# Shaping an antibody Fv against a ribbon-helix-helix protein

The binder covers a mostly helical surface of a ribbon-helix-helix domain-containing protein from Alphaproteobacteria, where exposed leucines sit among charged and polar side chains. It is an antibody Fv that reaches this surface mainly through CDR-H3, CDR-L1 and CDR-L2. All structures and binding effects here are computed rather than measured, so they may be mistaken.

Target sequence: MQKHSVTLSGHPTSISIEREFWDILKKIAKNRNQTMNSLISDLDKKRQGNLSSAIRLFVLREVQLKNEE

Starting binder: VH: EVQLVQSGAEVKKPGESLKISCKGSGYTFTSYPIGWVRQMPGKGLEWMGIIDPADSDTRYSPSFQGQVTISADKSISTAYLQWSSLKASDTAMYYCARTLPVYDFDVLIVYWGQGTLVTVSS VL: QSVLTQPPSVSGAPGQRVTISCTGSSSFNLGSKEVHWYQQLPGTAPKLLIYGDNQRRSGVPDRFSGSKSGTSASLAITGLQSEDEADYYCQSYDSSLRAVVFGGGTKLTVL

In silico complex, binder last:
């Protein structure tokens, strides 16, 4: 579990998430030509639970879709 | 390659039973849920329900609960949609759909079968 | 259905841009949900075009794009071609019913 600081809507926010999920999120952001802040901000707008959970579920879906390619 | 191959078109009379099939190939059948979608002639897509073939856990859209049975036989990689007593209003195209493995919070359909036309007329 | 509303039809000339809307009912709160888009060419099964509001499926041309603002999602198609003539469906998920919801579909005609 690692802490990461991001800025969402102009406010610093701390995210605690496992390194494995964070590393995959970085690869997804790079492949989309998005910053980490931009991608996490998109997820924050759609979350149904806390932000770390939203990130984990997003990463899970993207990995599942990649396996279909 | 992933394929969903459905059974052929059916012409039936009201009151008859019917079981149509969807055979999955090119992947591990028990790892992916199978959903069913109805499309009445000239109409849109309607979600009927979904089964997890690993344990036969099945969910129905409220409109279809008690109207059809969704099942699977994992030994032959096949999902089924069945009626005990067909009605004329069951005339439609029926698609099977393979979704992503996790489906509790969203459902995303990645592969579709070719469809099975069911015609029910007296 | 009343949950997701699409216009019944849209049309455009070759080379033009069209948009197809998908509006959630007030009780559905589409803004907090994901929207996926499917294309159904005449006489064929649907296929996935756009997932997660705005992500193109691998192999989908970049002239197809998705967006969402508030309770409305949109599929935009630029550089219209005759092969784009199809029915287009938006799709989301109702977690309280544990059921997929589809929009009513939009027939795109290329004039």
């Amino acid at each position: 579990m690692q802490k990461h600081s991001v800025t969402l809507s102009g406010h610093p926010t701390s995210i605690s998430i496992e390194r494995e999920f964070w590393d995959i999120l970085k690869k997804i952001a790079k492949n989309r030509n998005q910053t980490m802040n931009s991608l996490i901000s998109d997820l924050d707008k759609k979350r149904q639970g806390n932000l770390s959970s939203a990130i984990r579920l997003f990463v899970l879906r993207e990995v599942q879709l990649k396996n279909e390619e | 390659e992933v394929q969903l191959v459905q059974s052929g078109a059916e012409v039936k009379k009201p009151g008859e039973s019917l079981k149509i099939s969807c055979k999955g190939s090119g992947y591990t059948f028990t790892s992916y849920p199978i959903g069913w979608v109805r499309q009445m002639p000239g109409k849109g897509l309607e979600w009927m329900g979904i089964i997890d073939p690993a344990d036969s856990d099945t969910r129905y859209s409220p409109s279809f609960q008690g109207q059809v049975t969704i099942s699977a036989d994992k030994s032959i990689s096949t999902a089924y949609l069945q009626w005990s007593s067909l009605k004329a209003s069951d005339t439609a195209m029926y698609y099977c759909a393979r979704t992503l493995p996790v489906y509790d919070f969203d459902v995303l359909i990645v592969y579709w079968g070719q469809g099975t036309l069911v015609t029910v007329s007296s | 259905q009343s949950v997701l509303t699409q216009p019944p039809s849209v049309s455009g000339a070759p080379g033009q841009r069209v948009t197809i809307s998908c509006t959630g009912s007030s009780s559905f709160n589409l803004g907090s949900k994901e929207v996926h888009w499917y294309q159904q060419l005449p006489g064929t099964a649907p296929k996935l075009l756009i997932y997660g509001d705005n992500q193109r499926r691998s192999g989908v041309p970049d002239r197809f794009s998705g967006s969402k603002s508030g309770t409305s999602a949109s599929l935009a198609i630029t550089g219209l071609q005759s092969e784009d003539e199809a029915d287009y469906y938006c799709q989301s998920y109702d977690s309280s019913l544990r059921a997929v919801v589809f929009g009513g579909g939009t027939k795109l005609t290329v004039l």

Numbering runs sequentially along each chain, without an antibody numbering scheme. Binder residues carry a VH or VL label, and unlabelled residues belong to the target. Each mutant is built on, and compared with, the best design so far, which I call the template.

## Around target Arg61 and Leu65

As for VL His36 to Gln, the binder is predicted to end up binding about as well as before. This CDR-L1 position only grazes Arg61 with either side chain, so there seems to be little at stake. The starting design remains the template.

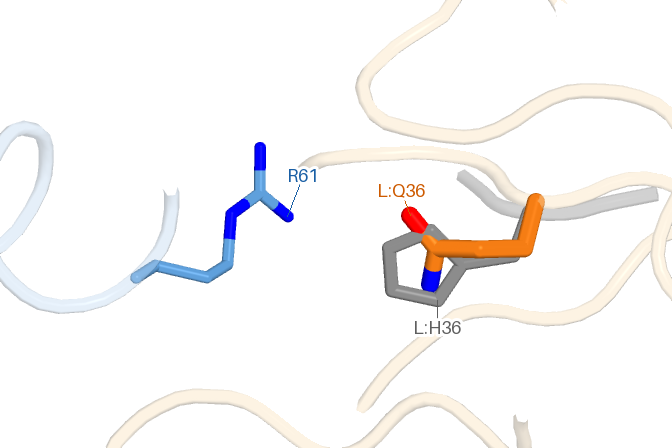
VL His36 to Gln beside target Arg61, with the old side chain in gray, the new one in orange and target residues in blue. In every panel, a dashed line is a polar contact in that particular model; the text goes by what most predictions agree on, which may be fewer bonds.

The binder bearing VH Arg98 to Lys, VH Leu100 to Asn and VH Leu108 to Tyr is predicted to engage the target less tightly than the template does. In the template's CDR-H3, VH Arg98 forms a salt bridge with Glu68, VH Leu100 rests against Arg61, Gln64 and Leu65, and VH Leu108 also covers Leu65. The mutant cannot be placed reliably on the target. Altering the salt bridge while making two hydrophobic contacts more polar could explain the loss, but no single mutation can be blamed.

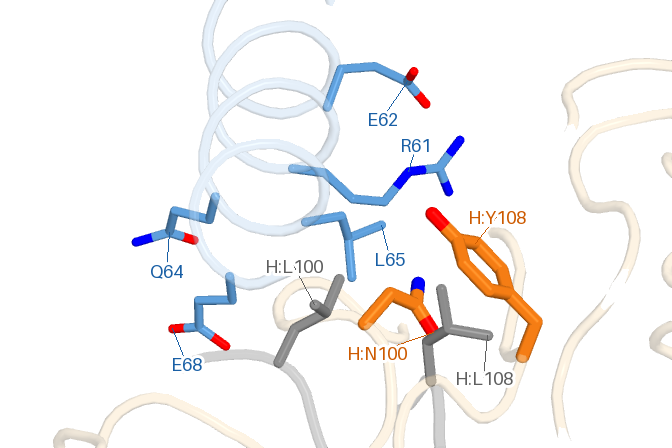
VH Leu100 to Asn and VH Leu108 to Tyr, with target Arg61, Glu62, Gln64, Leu65 and Glu68.

My guess from the modelling is that VH Leu100 to Ile together with VL Asp53 to Thr weakens binding. Isoleucine moves the side chain's branch closer to the backbone, while threonine removes the CDR-L2 charge that pairs with Lys46. The lost salt bridge is a plausible cause, although the mutant's pose is too uncertain to check.

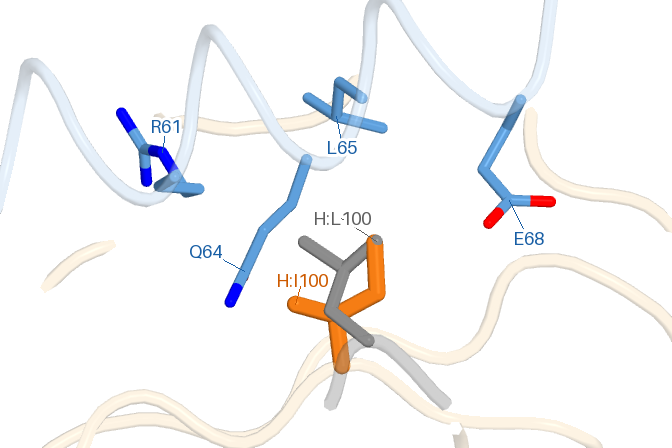
VH Leu100 to Ile, overlaid on the template's pose near target Arg61, Gln64, Leu65 and Glu68.

The short version for VL Glu34 to Ala: likely worse binding, as modelled. This CDR-L1 glutamate forms salt bridges with both Lys46 and Arg61, and alanine can make neither. No dependable pose emerges, but the mutation stands alone, which suggests that the acid between these two positive charges matters.

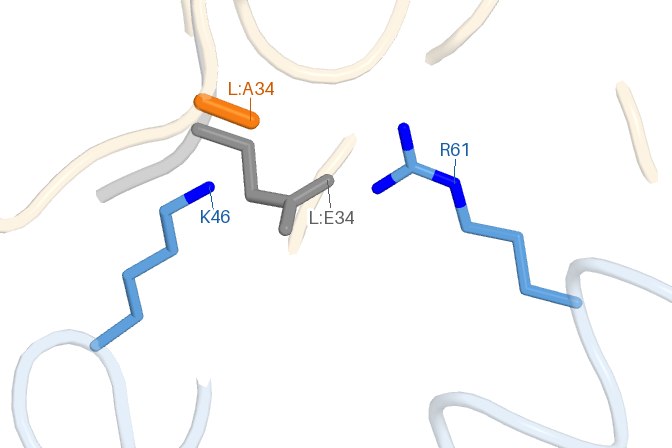
VL Glu34 to Ala, with target Lys46 and Arg61.

Once VL Tyr51 to Trp is introduced, the Fv is expected to become a weaker binder. The framework tyrosine hydrogen bonds to Glu62 and lies against Leu65. Tryptophan is bulkier and lacks the hydroxyl, so it may be unable to do both jobs, though its placement is unresolved. The template is still the starting design.

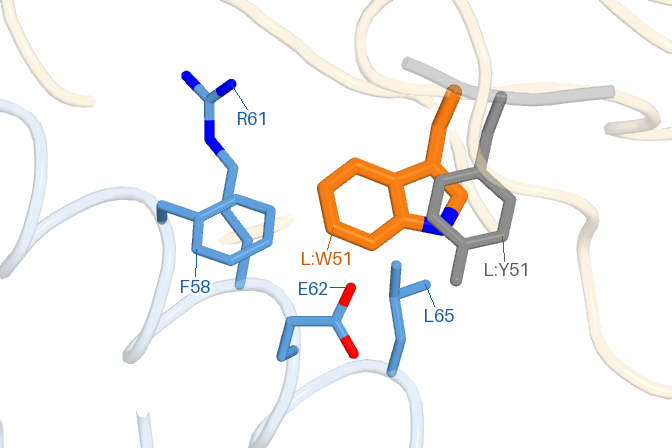
VL Tyr51 to Trp, with target Phe58, Arg61, Glu62 and Leu65.

As for VH Leu108 to Phe with VL Ser95 to Thr, the binder ends up with better predicted binding. Where leucine meets only Leu65, phenylalanine reaches Arg61 too, and a flat aromatic ring is a good partner for arginine. VL position 95, in CDR-L3, merely brushes Gln48 before and after. That makes the ring the likelier contributor, without proving it. Both mutations enter the template.

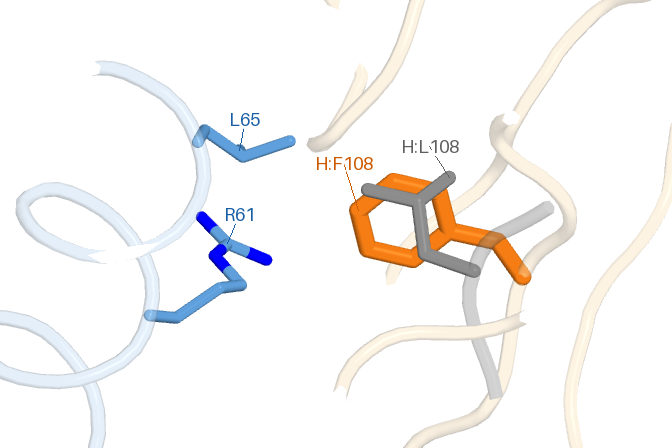
VH Leu108 to Phe, with target Arg61 and Leu65.

## CDR-H3 and the stretch from target Lys45 to Gln48

The binder bearing VH Pro101 to Ser, VH Val102 to Ile and VH Phe105 to Pro is computed to engage the target far less tightly than the template does. The original residues touch Gln64, Leu60 and Leu57, respectively, and the mutant has no trustworthy pose. Removing one proline and adding another may reshape CDR-H3 enough to disturb all of these contacts.

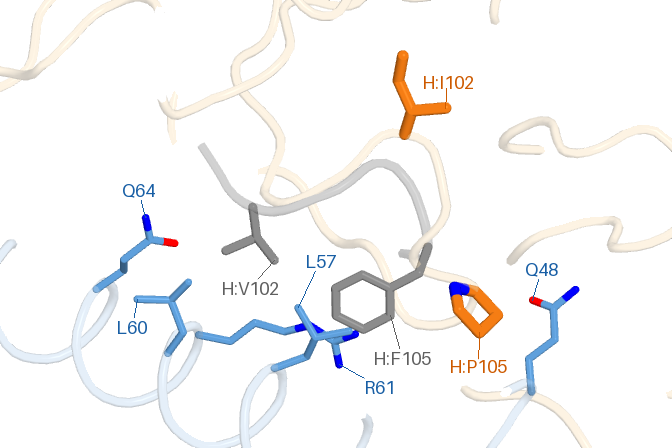
VH Phe105 to Pro and VH Val102 to Ile, with target Gln48, Leu57, Leu60, Arg61 and Gln64.

My guess, going by the prediction, is that VH Phe105 to Gly with VL Gln55 to Lys greatly weakens binding. Glycine removes the ring next to Leu57 and tends to loosen a loop. In CDR-L2, VL Gln55 hydrogen bonds to and leans on Arg32, which could repel a lysine. Both explanations are inferences, since the mutant's contacts are unknown. The template stays as it is.

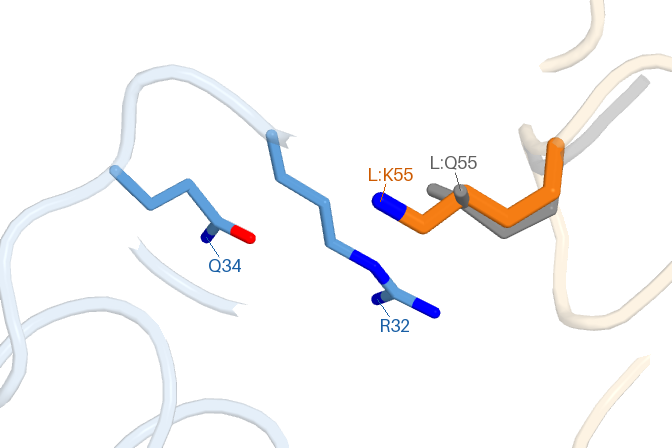
VL Gln55 to Lys, overlaid on the template's pose near target Arg32 and Gln34.

The short version for VH Pro101 to Leu, VL Gly31 to Glu and VL Ser32 to Arg: better binding is expected. In CDR-L1, VL Arg32 hydrogen bonds to the backbone of Lys45, a residue the shorter serine only skims. VL Glu31 finds no lasting partner, and VH Leu101 hardly reaches Gln64. Elsewhere the packing shifts, with VL Tyr51 gaining Arg61 and VH Phe108 leaving Leu65, and VH Tyr32 loses its hydrogen bond to Glu68. The new backbone bond may help, but the gain belongs to the set, and all three are carried forward.

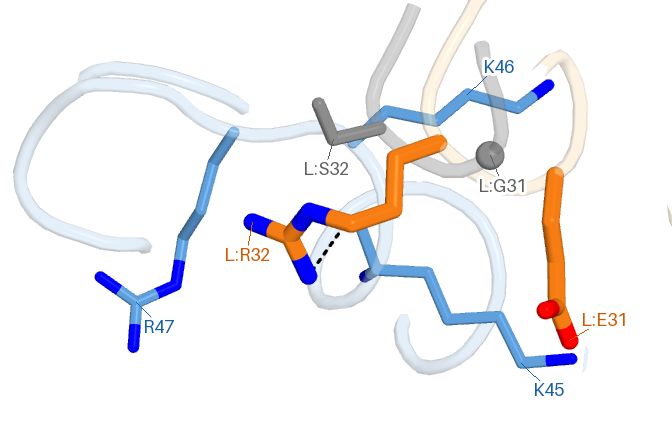
VL Ser32 to Arg and VL Gly31 to Glu, with target Lys45, Lys46 and Arg47.

Once VH Phe105 to Asn is introduced, the Fv becomes a tighter binder in the model. In this template the phenylalanine makes only glancing contact with Lys46 and Gln48, whereas asparagine settles against Gln48. VH Val102 regains Leu60, although other CDR-H3 contacts with Leu57 and Gln64 drop away. A compact amide probably suits this polar spot better than a large ring, and it offers polar groups that the glycine and proline side chains lack. VH Asn105 joins the template.

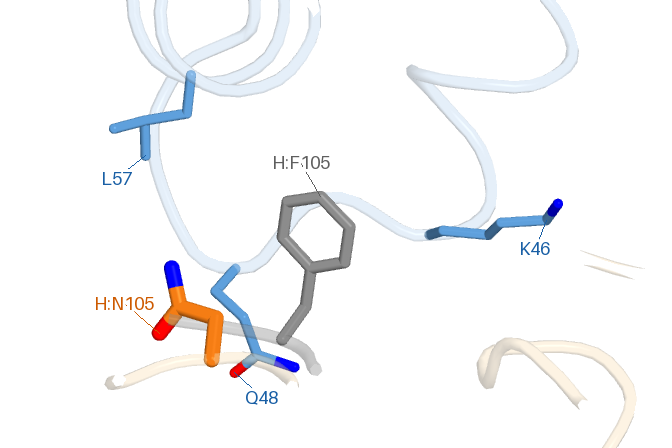
VH Phe105 to Asn, with target Lys46, Gln48 and Leu57.

## CDR-H3 along the helix from target Leu57 to Leu65

As for VH Asp104 to Gly with VH Val107 to Ala, the binder is predicted to end up binding much worse. Neither position holds a steady contact before or after, so direct interactions do not explain the result. VH Val102 loses Leu57 and Leu60, while VL Arg32 gains a hydrogen bond to the Arg47 backbone. An indirect change in loop shape is one possibility.

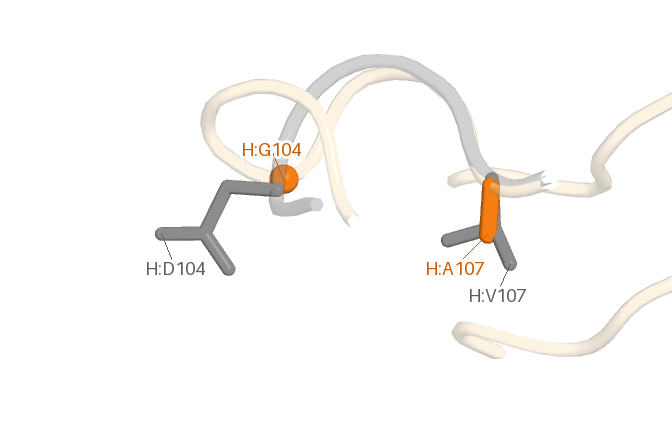
VH Asp104 to Gly and VH Val107 to Ala, with no target residue near enough to draw.

The binder bearing VH Leu101 to Met and VH Phe108 to Leu is expected to engage the target less tightly than the template does. Methionine gives up the Gln64 contact that VH Leu101 makes in this template, and the restored VH Leu108 trades Arg61 for Leu65. VH Leu100 also loses Arg61, and VH Val102 moves onto it from Leu57 and Leu60. A new hydrogen bond from VH Asn105 to the Lys46 backbone apparently fails to compensate, and the mutant is set aside.

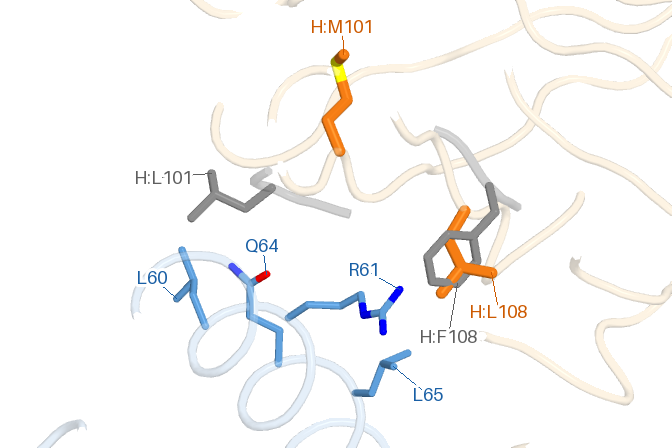
VH Phe108 to Leu and VH Leu101 to Met, with target Leu60, Arg61, Gln64 and Leu65.

My guess from the computed result is that VH Leu100 to Thr with VH Asp104 to Gly strengthens binding. Threonine lets go of Arg61 and Leu65, and glycine only just reaches Gln48, so the benefit seems indirect. VH Tyr103 now lies against Leu57 and VH Asn105 bonds to the Lys46 backbone, while VH Val102 leaves Leu57 and Leu60 and VL Tyr51 leaves Arg61. The smaller residues may let the loop settle differently. Both enter the template, though the same glycine appeared in a much poorer mutant alongside VH Ala107, so context evidently matters.

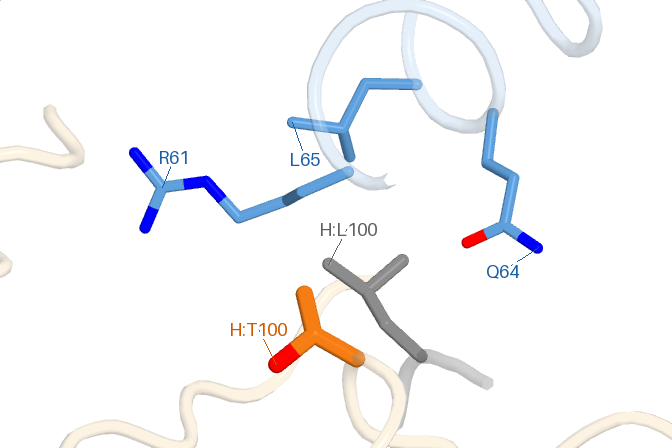
VH Leu100 to Thr, with target Arg61, Gln64 and Leu65.

## CDR-L2 and its neighbours, facing target Arg32 and Glu62

The short version for VH Tyr32 to Phe with VL Tyr51 to Asn: worse binding is predicted. Either ring at VH position 32, in CDR-H1, sits against Gln64. VL Asn51, however, loses the tyrosine's hydrogen bond and packing with Glu62 and scarcely touches Leu65. It is probably too short, and new contacts elsewhere, with Gln48, Leu65 and the Glu68 backbone, do not rescue the mutant.

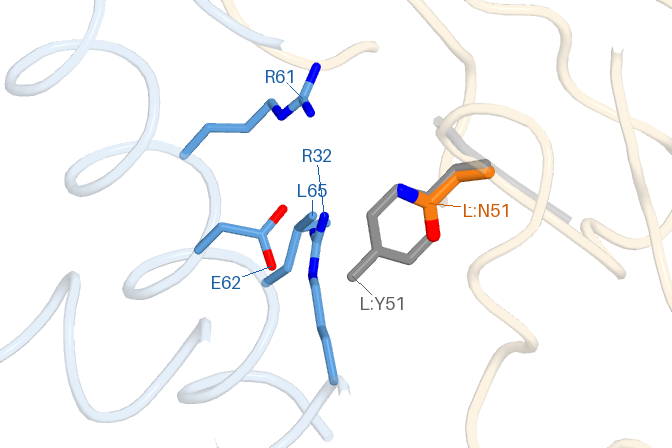
VL Tyr51 to Asn, with target Arg32, Arg61, Glu62 and Leu65.

Once VH Tyr111 to Asn and VL Tyr51 to His are introduced, the Fv is predicted to become a far weaker binder. Histidine keeps Leu65 but loses Glu62, and VH Asn111 drops a faint CDR-H3 contact with Glu68. VH Phe108 picks up Leu65 again. Every replacement of VL Tyr51 has come with a loss, which points to the value of its ring and hydroxyl together, though the VH mutation could account for some of this drop.

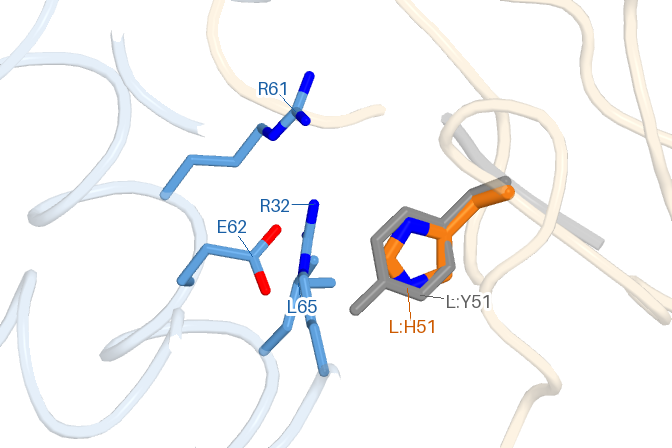
VL Tyr51 to His, with target Arg32, Arg61, Glu62 and Leu65.

As for VH Tyr32 to Leu, VH Leu101 to Trp and VL Gln55 to Tyr, the binder ends up binding worse in the model. VH Leu32 keeps Gln64, VH Trp101 reaches Leu60, and VL Tyr55 rests against Arg32 and Phe58. However, the glutamine's hydrogen bond to Arg32 disappears, as does the one from VH Asn105 to the Lys46 backbone. These may be worth more than the added packing and a new bond from VH Tyr111 to the Glu68 backbone.

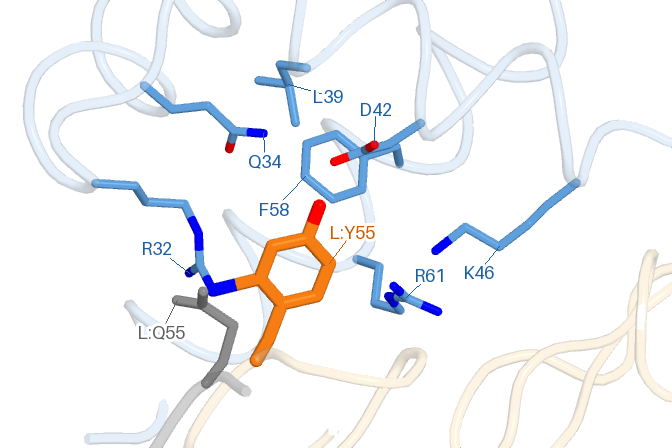
VL Gln55 to Tyr, with surrounding target residues including Arg32, Lys46, Phe58 and Arg61.

The binder bearing VL Arg57 to Lys is predicted to engage the target about as tightly as the template does. The CDR-L2 arginine only brushes Leu65, and lysine keeps the charge without any persistent contact. The position looks peripheral, and the template is unchanged.

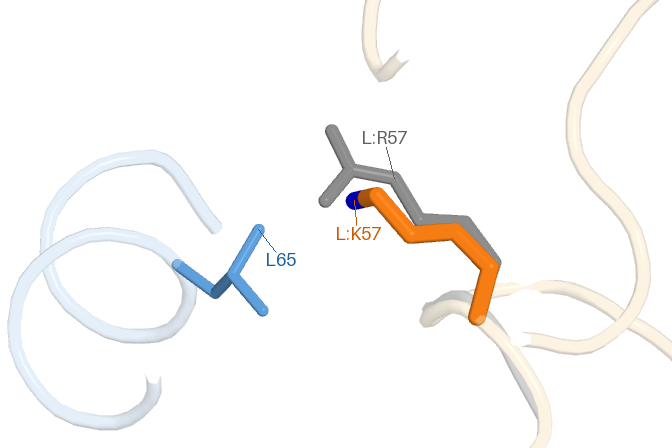
VL Arg57 to Lys, with target Leu65.

## The whole interface

The best design carries VH Thr100, Leu101, Gly104, Asn105 and Phe108, together with VL Glu31, Arg32 and Thr95. It is predicted to bind far better than the starting Fv, with moderate confidence in the modelled interface.

Its sequence: VH: EVQLVQSGAEVKKPGESLKISCKGSGYTFTSYPIGWVRQMPGKGLEWMGIIDPADSDTRYSPSFQGQVTISADKSISTAYLQWSSLKASDTAMYYCARTTLVYGNDVFIVYWGQGTLVTVSS VL: QSVLTQPPSVSGAPGQRVTISCTGSSSFNLERKEVHWYQQLPGTAPKLLIYGDNQRRSGVPDRFSGSKSGTSASLAITGLQSEDEADYYCQSYDTSLRAVVFGGGTKLTVL

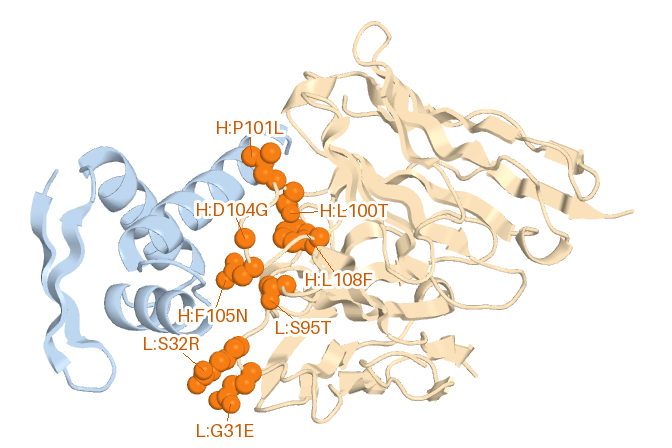
The final complex, with the target in pale blue, the binder in pale orange and the side chains that differ from the start as orange spheres.

The predictions favor a binder that matches this target's charges. That means acids at VL 34, VL 53 and VH 106 facing the Lys46 and Arg61 patch, and arginine at VH 98 facing Glu68. They also favor tyrosine at VL 51 for Glu62 and Leu65, glutamine at VL 55 for target Arg32, and a small amide at VH 105 for Gln48 and the Lys46 backbone. Aromatic or hydrophobic side chains at VH 103, VH 108 and VH 110 cover Leu57, Arg61 and Leu65. The evidence is cleanest for VL Glu34, VL Tyr51 and VH Asn105, each tested by a single mutation.

The same predictions argue against removing the VL acids or replacing VL Tyr51. More tentatively, they discourage a positive charge beside target Arg32, proline or glycine at VH 105, a smaller residue at VH 107, and extra bulk that comes at the cost of existing hydrogen bonds.